The target is a DUF952 domain-containing protein from Pteridaceae.

Target sequence: MIPFRHIDDGFQYKSSLPQFDSYTLVMTGMEGESQQILYRISSFTELQNFKTTGLLHGNELDKSSGFIHLSKASQIASTLKKFFQGRPDLYLLSIDAEKLGDGVKYEKVDGVMASDSVFPHFYGPLGEFCPVPIEALLEVHKLELQEGKHILPF

Starting minibinder sequence: MSEDFYISDAYMFIEANPKNRKVLLKVLKKRGLNEDDYLELNEENKKEILEEVADLIIKYSKDPKMKKIYKKYKKYLKELFSQ

Folding the sequences together gives this model.
Amino acid sequence: MIPFRHIDDGFQYKSSLPQFDSYTLVMTGMEGESQQILYRISSFTELQNFKTTGLLHGNELDKSSGFIHLSKASQIASTLKKFFQGRPDLYLLSIDAEKLGDGVKYEKVDGVMASDSVFPHFYGPLGEFCPVPIEALLEVHKLELQEGKHILPF
Amino acid sequence: MSEDFYISDAYMFIEANPKNRKVLLKVLKKRGLNEDDYLELNEENKKEILEEVADLIIKYSKDPKMKKIYKKYKKYLKELFSQ
Repeated sequence: MIPFRHIDDGFQYKSSLPQFDSYTLVMTGMEGESQQILYRISSFTELQNFKTTGLLHGNELDKSSGFIHLSKASQIASTLKKFFQGRPDLYLLSIDAEKLGDGVKYEKVDGVMASDSVFPHFYGPLGEFCPVPIEALLEVHKLELQEGKHILPF
Repeated sequence: MSEDFYISDAYMFIEANPKNRKVLLKVLKKRGLNEDDYLELNEENKKEILEEVADLIIKYSKDPKMKKIYKKYKKYLKELFSQ
């Protein structure tokens, strides 16, 4: 419930996101906080390791791919349904995209979801496999199950 | 995922690799199924399909790391529900 705000001197860069996001945030001058949030669906073990070490190293899929798999908010429901249906002890991690710097690429994944198939993949700032730092973690929400379906906080 | 292994972990790994995904689609098509049909199967039928996919990947992948991973996944799949 209460997220967390951790003070730190995290890794910083001049951020410059890849140039193919479908649309920019078009707010009418919201008071200076255009924060792009990405998400990670994590097991309890991954979350515990993240909190203990300060680094999200990813699972075997991430390491084999060469990047950490993240999701947009709009992709979470379908990702849970396709890949995590009925699984207990999952957590939705909110990740501050600005703290990831230039290391995120938005890439099309064929055959996964027809209408929203462009996923954020974190390669790290040097293009070498790089964990997500704890400084990028904004919130943690446990995904409760009701009748075999995960309840989203949005 | 050190604590628990789920059938969907193997599925997700297969889906992410285009060559391996083609093997899955071929196995499904042989059974008259598409991917949407697969998602609606019970866990035992999913397990059986993914074991066959793992066997095929192990048999003809030329990548030693891929073979090792799928041998591990096949072992995990075999151990599910068998205690």

All structures and binding outcomes here are computed predictions, with no experimental measurements behind them.

Trial 1 makes the binder mutations Y6H, Y11F and N17I, and is predicted to be far worse than its parent, the best design so far. In a binder loop, Tyr6 lies against target Arg87 and Pro88, while the smaller histidine reaches only Arg87. On helix 1, Phe11 keeps tyrosine's contacts with target Lys82 and Phe83, and loop position 17 has no steady partner either way. The binder also shifts, and its Tyr73 loses a hydrogen bond to target Glu60. No single mutation can be blamed, and the starting design remains the parent.

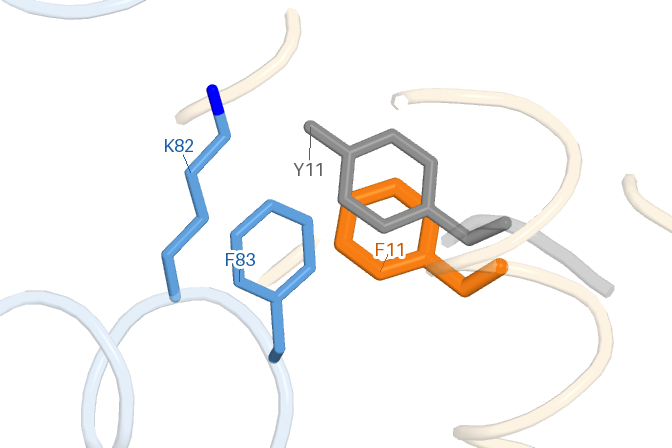
Y11F beside target Lys82 and Phe83, with the old side chain gray, the new one orange and target residues blue. Dashes in these pictures mark polar contacts in a single prediction; only those that persist from model to model count as bonds in the text.

In trial 2, predicted binding after M12N is greatly reduced. The binder's Met12, on helix 1, nestles against target Leu61, Phe83 and Phe84, whereas the variant cannot be placed reliably. A short, polar asparagine probably covers this greasy patch poorly. The parent stays.

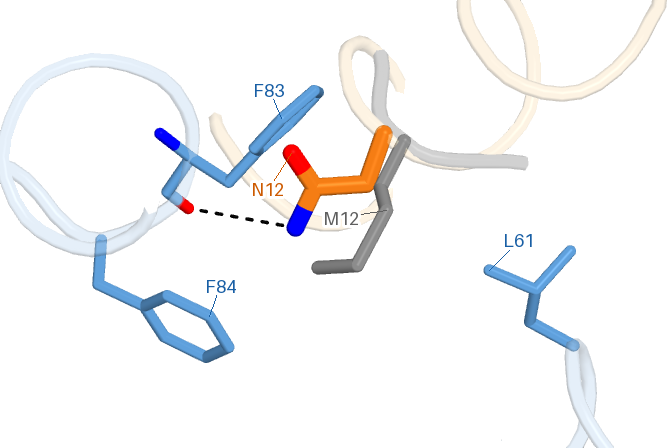
M12N with target Leu61, Phe83 and Phe84.

Trial 3 evaluates M12N, A16H and L39I, and the prediction is strongly unfavorable. Binder Asn12 touches only target Phe83, although His16 adds Phe83 to alanine's contact with Leu61. On helix 3, binder Leu39 rested on target Lys82, but isoleucine merely grazes Lys81, Lys82 and Gln85. Binder Glu15 gains packing against target Lys82, while Ser8 loses its hydrogen bond to target Arg87. The gains apparently fail to cover the losses, and the set is dropped.

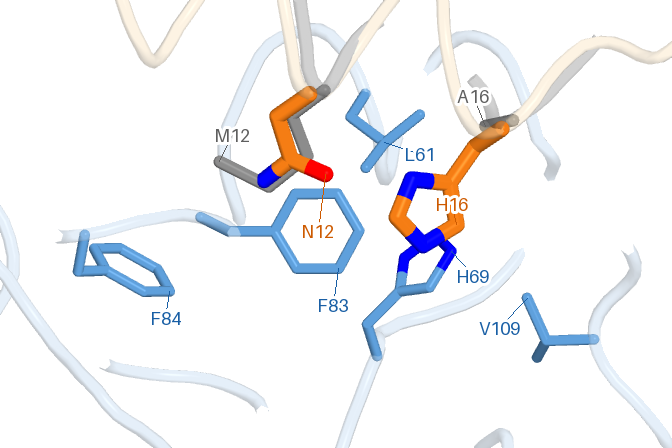
M12N and A16H among target Leu61, His69, Phe83, Phe84 and Val109.

In trial 4, the modelled interaction with the E3H, Y11L and K72T variant suffers badly, and no dependable pose emerges. In the parent, loop residue Glu3 brushes target Thr45, Tyr11 leans on target Lys82 and Phe83, and Lys72 on helix 5 forms a salt bridge with target Glu60. Losing both a ring and a charge pair is a plausible cause. The parent is kept.

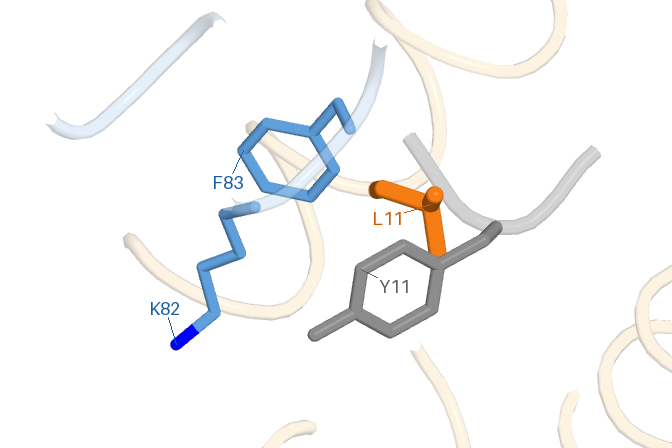
Y11L next to target Lys82 and Phe83.

Trial 5, with Y11L, M12W and L39D, gives a much worse predicted binder and is discarded. Its placement is too uncertain to read contacts from. Tryptophan may crowd the target patch that suited the flexible Met12, and aspartate removes the hydrophobic surface that binder Leu39 offered target Lys82, but neither effect is isolated.

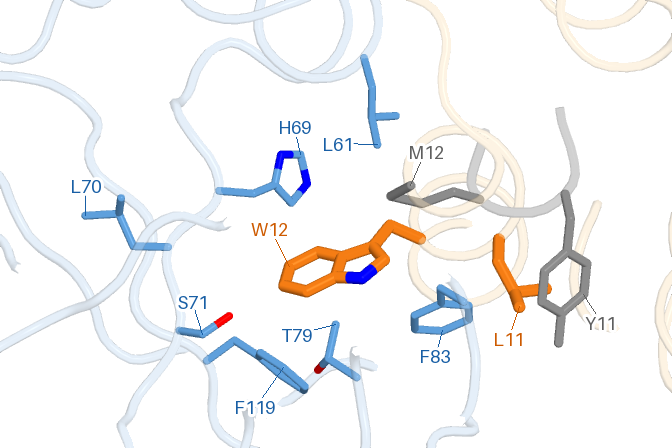
M12W and Y11L with target residues including Leu61, His69 and Phe83.

Trial 6 sets M1S, Y11D and F13H against the parent, and the computed result is far worse. Binder Met1 had no steady contact, but Tyr11 covered target Lys82 and Phe83, and Phe13 covered target Glu60, Leu61 and Ser64. Making both helix 1 positions more polar may explain why no convincing pose is found. Nothing carries forward.

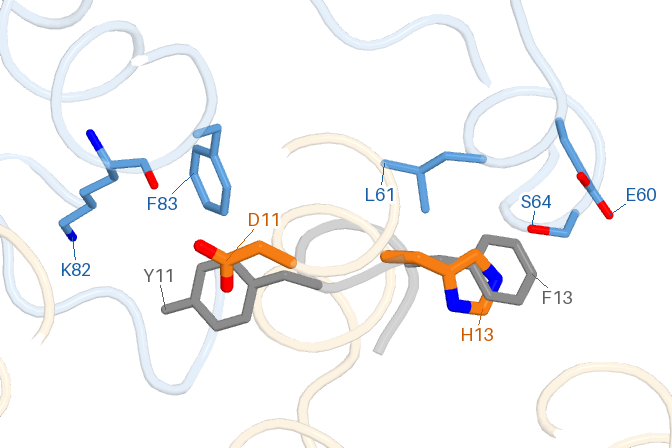
F13H and Y11D with target Glu60, Leu61, Ser64, Lys82 and Phe83.

In trial 7, expected binding after E3V, F13H and A16V falls sharply, again without a trustworthy pose. Binder Glu3 was peripheral, whereas Phe13 and Ala16 both touched target Leu61. A polar ring and a branched valine may fit poorly around that leucine. The parent is unchanged.

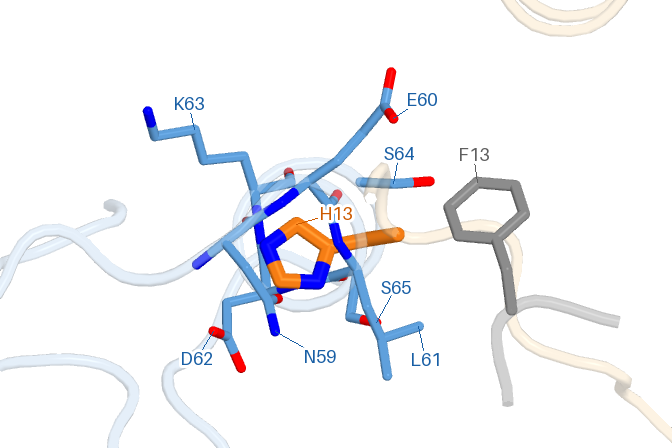
F13H, with the variant laid onto the parent's pose, beside target Asn59 through Ser65.

Trial 8 tests M12N, E15Y and A16H, and the prediction is favorable. On helix 1, Glu15 had a salt bridge to target Lys82 and touched Phe83. Tyr15 hydrogen-bonds to Lys82 and the target's Gly111 backbone, while lying against Lys82, Phe83, Gly111 and Val112. Binder Asn12 and His16 make the same contacts as in trial 3.

The pose shifts, adding hydrogen bonds from binder Arg21 to the target's Asp110 backbone and from the binder's Leu39 backbone to target Gln85. Binder Glu35 now pairs with target Lys82, while Ser8 loses its bond to the target's Phe83 backbone. Tyrosine's reach is a tempting explanation, but trial 3 also carried L39I, so the comparison does not isolate it. This variant becomes the parent.

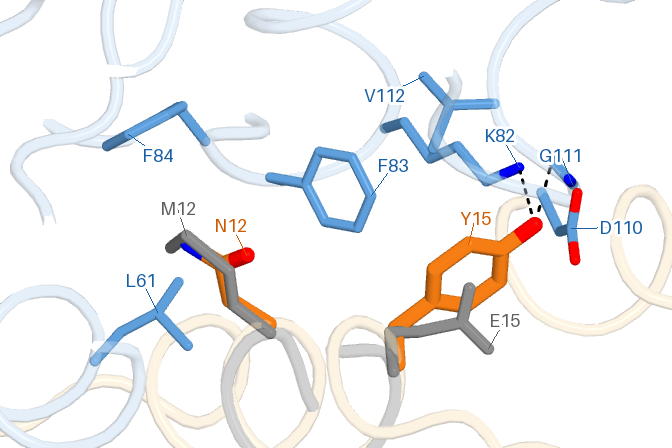
E15Y and M12N with target Leu61, Lys82, Phe83, Phe84 and Asp110 through Val112.

In trial 9, the predicted interaction with the N17I variant suffers severely, so the mutation is rejected. The binder's Asn17 has no steady target partner, and contacts do not explain why the pose becomes unreliable. Perhaps asparagine supports a loop shape that isoleucine cannot.

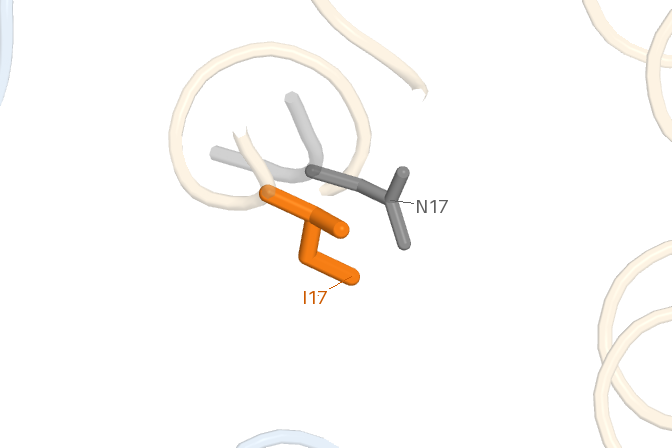
N17I, with no target residue near enough to draw.

Trial 10, with Y11F, N12Q and R21K, yields a better predicted binder. Binder Phe11 still touches target Phe83, and Gln12, a methylene longer than asparagine, reaches target Leu61 as well as Phe83. On helix 2, Lys21 gives up arginine's hydrogen bond and only skims target Asp110 and Gly111. Binder Ser8 regains its bond to the target's Phe83 backbone. All three mutations enter the parent, with credit undivided by this trial.

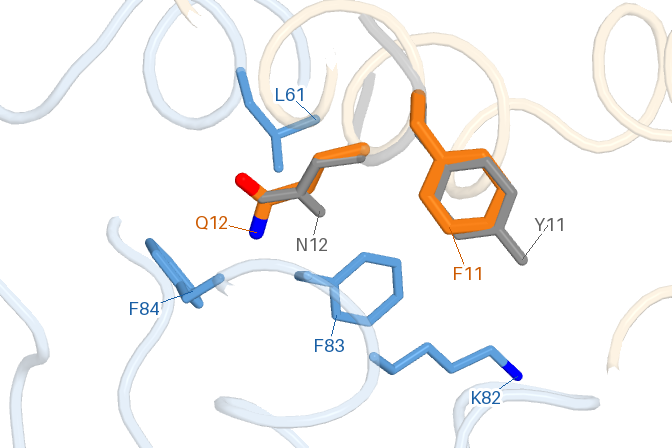
N12Q and Y11F near target Leu61, Lys82, Phe83 and Phe84.

Trial 11 compares F13Y with this parent and is predicted to be far worse. The ring still meets target Glu60, Leu61 and Ser64, though binder Ile69 on helix 5 loses touch with Glu60. That small change hardly explains so large a drop; the added hydroxyl may be awkward to accommodate. Phe13 stays.

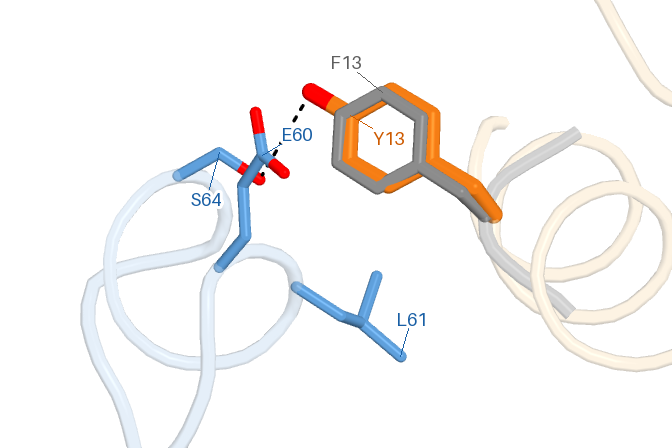
F13Y beside target Glu60, Leu61 and Ser64.

In trial 12, computed binding after Q12N is reduced. The shorter side chain keeps target Phe83 but loses Leu61, and binder Ser8 again loses its bond to the Phe83 backbone. This reversal isolates position 12 and suggests that glutamine's length helped in trial 10. Gln12 is retained.

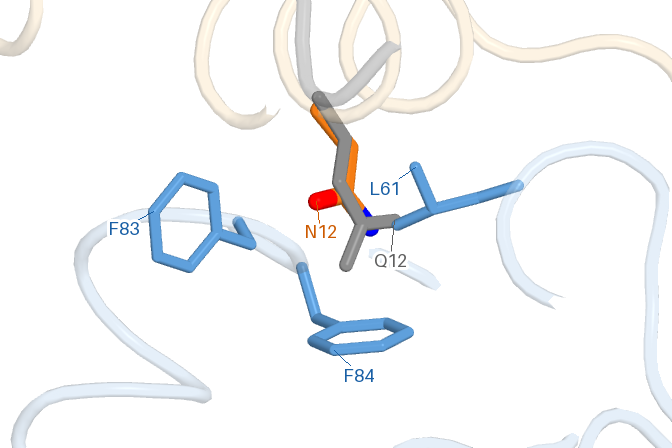
Q12N with target Leu61, Phe83 and Phe84.

Trial 13 evaluates F13A, and the prediction is strongly unfavorable. Where the ring spanned target Glu60, Leu61 and Ser64, alanine scarcely reaches Leu61, and binder Ile69 again parts from Glu60. Taken with F13Y, this suggests a site that needs bulk without added polarity. The parent stands.

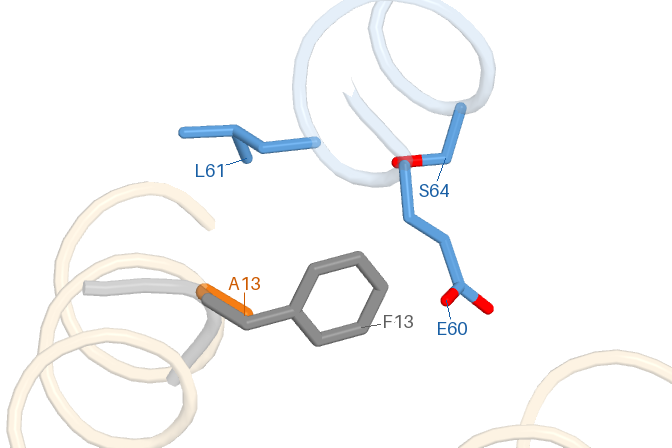
F13A beside target Glu60, Leu61 and Ser64.

In trial 14, the modelled interaction with the D9I variant suffers heavily. Asp9 on binder helix 1 forms a salt bridge with target Arg87, which uncharged isoleucine cannot replace. The variant has no reliable pose, suggesting that the charge pair helps position the helix. Asp9 is kept.

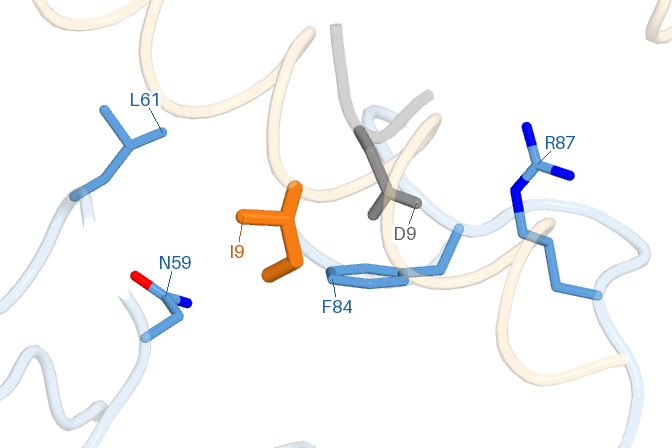
D9I among target Asn59, Leu61, Phe84 and Arg87.

Trial 15, F11W, gives a better predicted binder. Tryptophan preserves the contact with target Phe83 and adds a hydrogen bond to the target's Lys82 backbone, presumably through the ring NH that phenylalanine lacks. This seems to outweigh the loss of binder Ser8's bond to the Phe83 backbone and Tyr15's contact with target Val112. The variant becomes the parent.

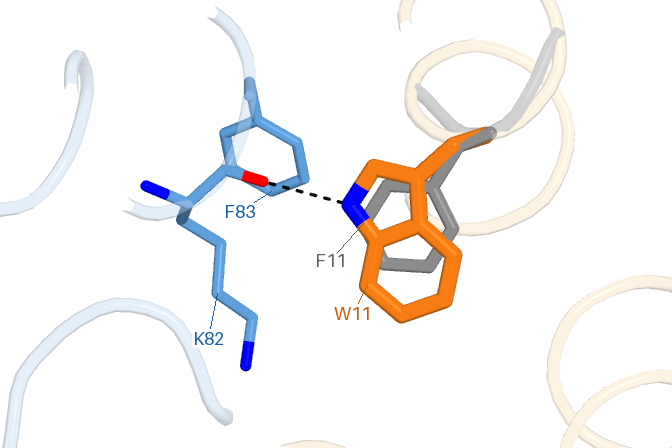
F11W next to target Lys82 and Phe83.

Trial 16 sets Y6H, L41M and M66L against the parent, and the computed result is far worse. Binder His6 keeps target Arg87 but loses Pro88, while positions 41 (loop) and 66 (helix 5) have no steady contacts before or after. Binder Asp4 replaces Glu3 against target Thr45, Gln12 trades target Leu61 for Phe84, and the Leu39 backbone loses its bond to target Gln85. Y6H is a suspect, as in trial 1, but is never tested alone. The set is dropped.

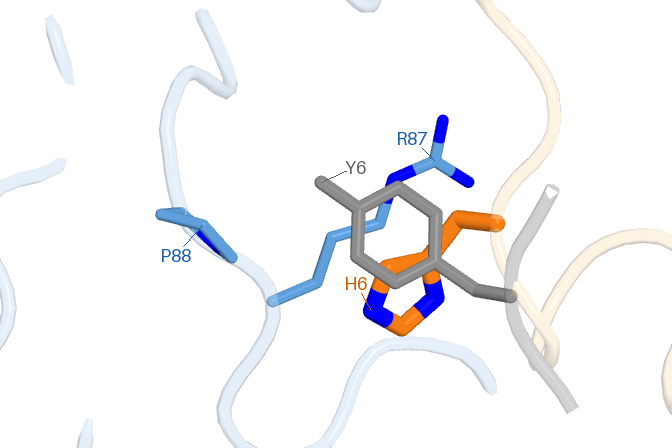
Y6H with target Arg87 and Pro88.

The best design is that of trial 15, carrying Y11W, M12Q, E15Y, A16H and R21K relative to the start. It is predicted to bind far better than the starting design, with a confidently modelled interface.

Final sequence: MSEDFYISDAWQFIYHNPKNKKVLLKVLKKRGLNEDDYLELNEENKKEILEEVADLIIKYSKDPKMKKIYKKYKKYLKELFSQ

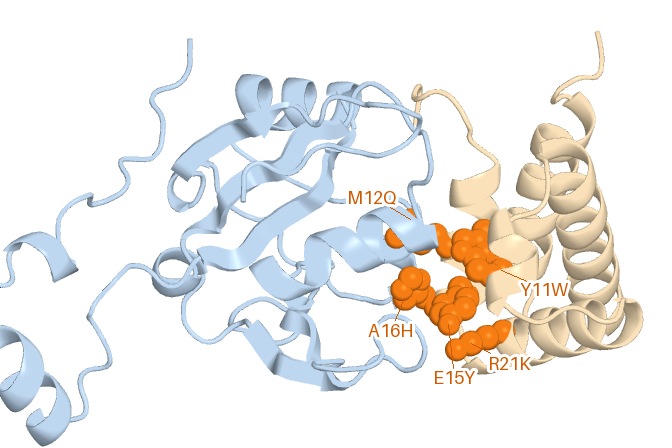
The final complex, with the target pale blue, the binder pale orange and side chains that differ from the start as orange spheres.

The predictions favor a binder whose helix 1 covers target Leu61, Lys82 and Phe83 with large side chains. That means aromatics able to hydrogen-bond at binder positions 11 and 15 (tryptophan and tyrosine), glutamine over asparagine at 12, and phenylalanine at 13. His16 shares this patch, though neither it nor Tyr15 is tested alone.

Around that core, the favored design matches charges: binder Asp9 with target Arg87, binder Glu35 with target Lys82, and binder Lys72 with target Glu60. It also keeps Tyr6 against target Arg87 and Pro88. The predictions argue against shrinking binder position 13 or making it more polar, and against isoleucine in place of Asp9 or Asn17, even though the latter makes no steady contact with the target.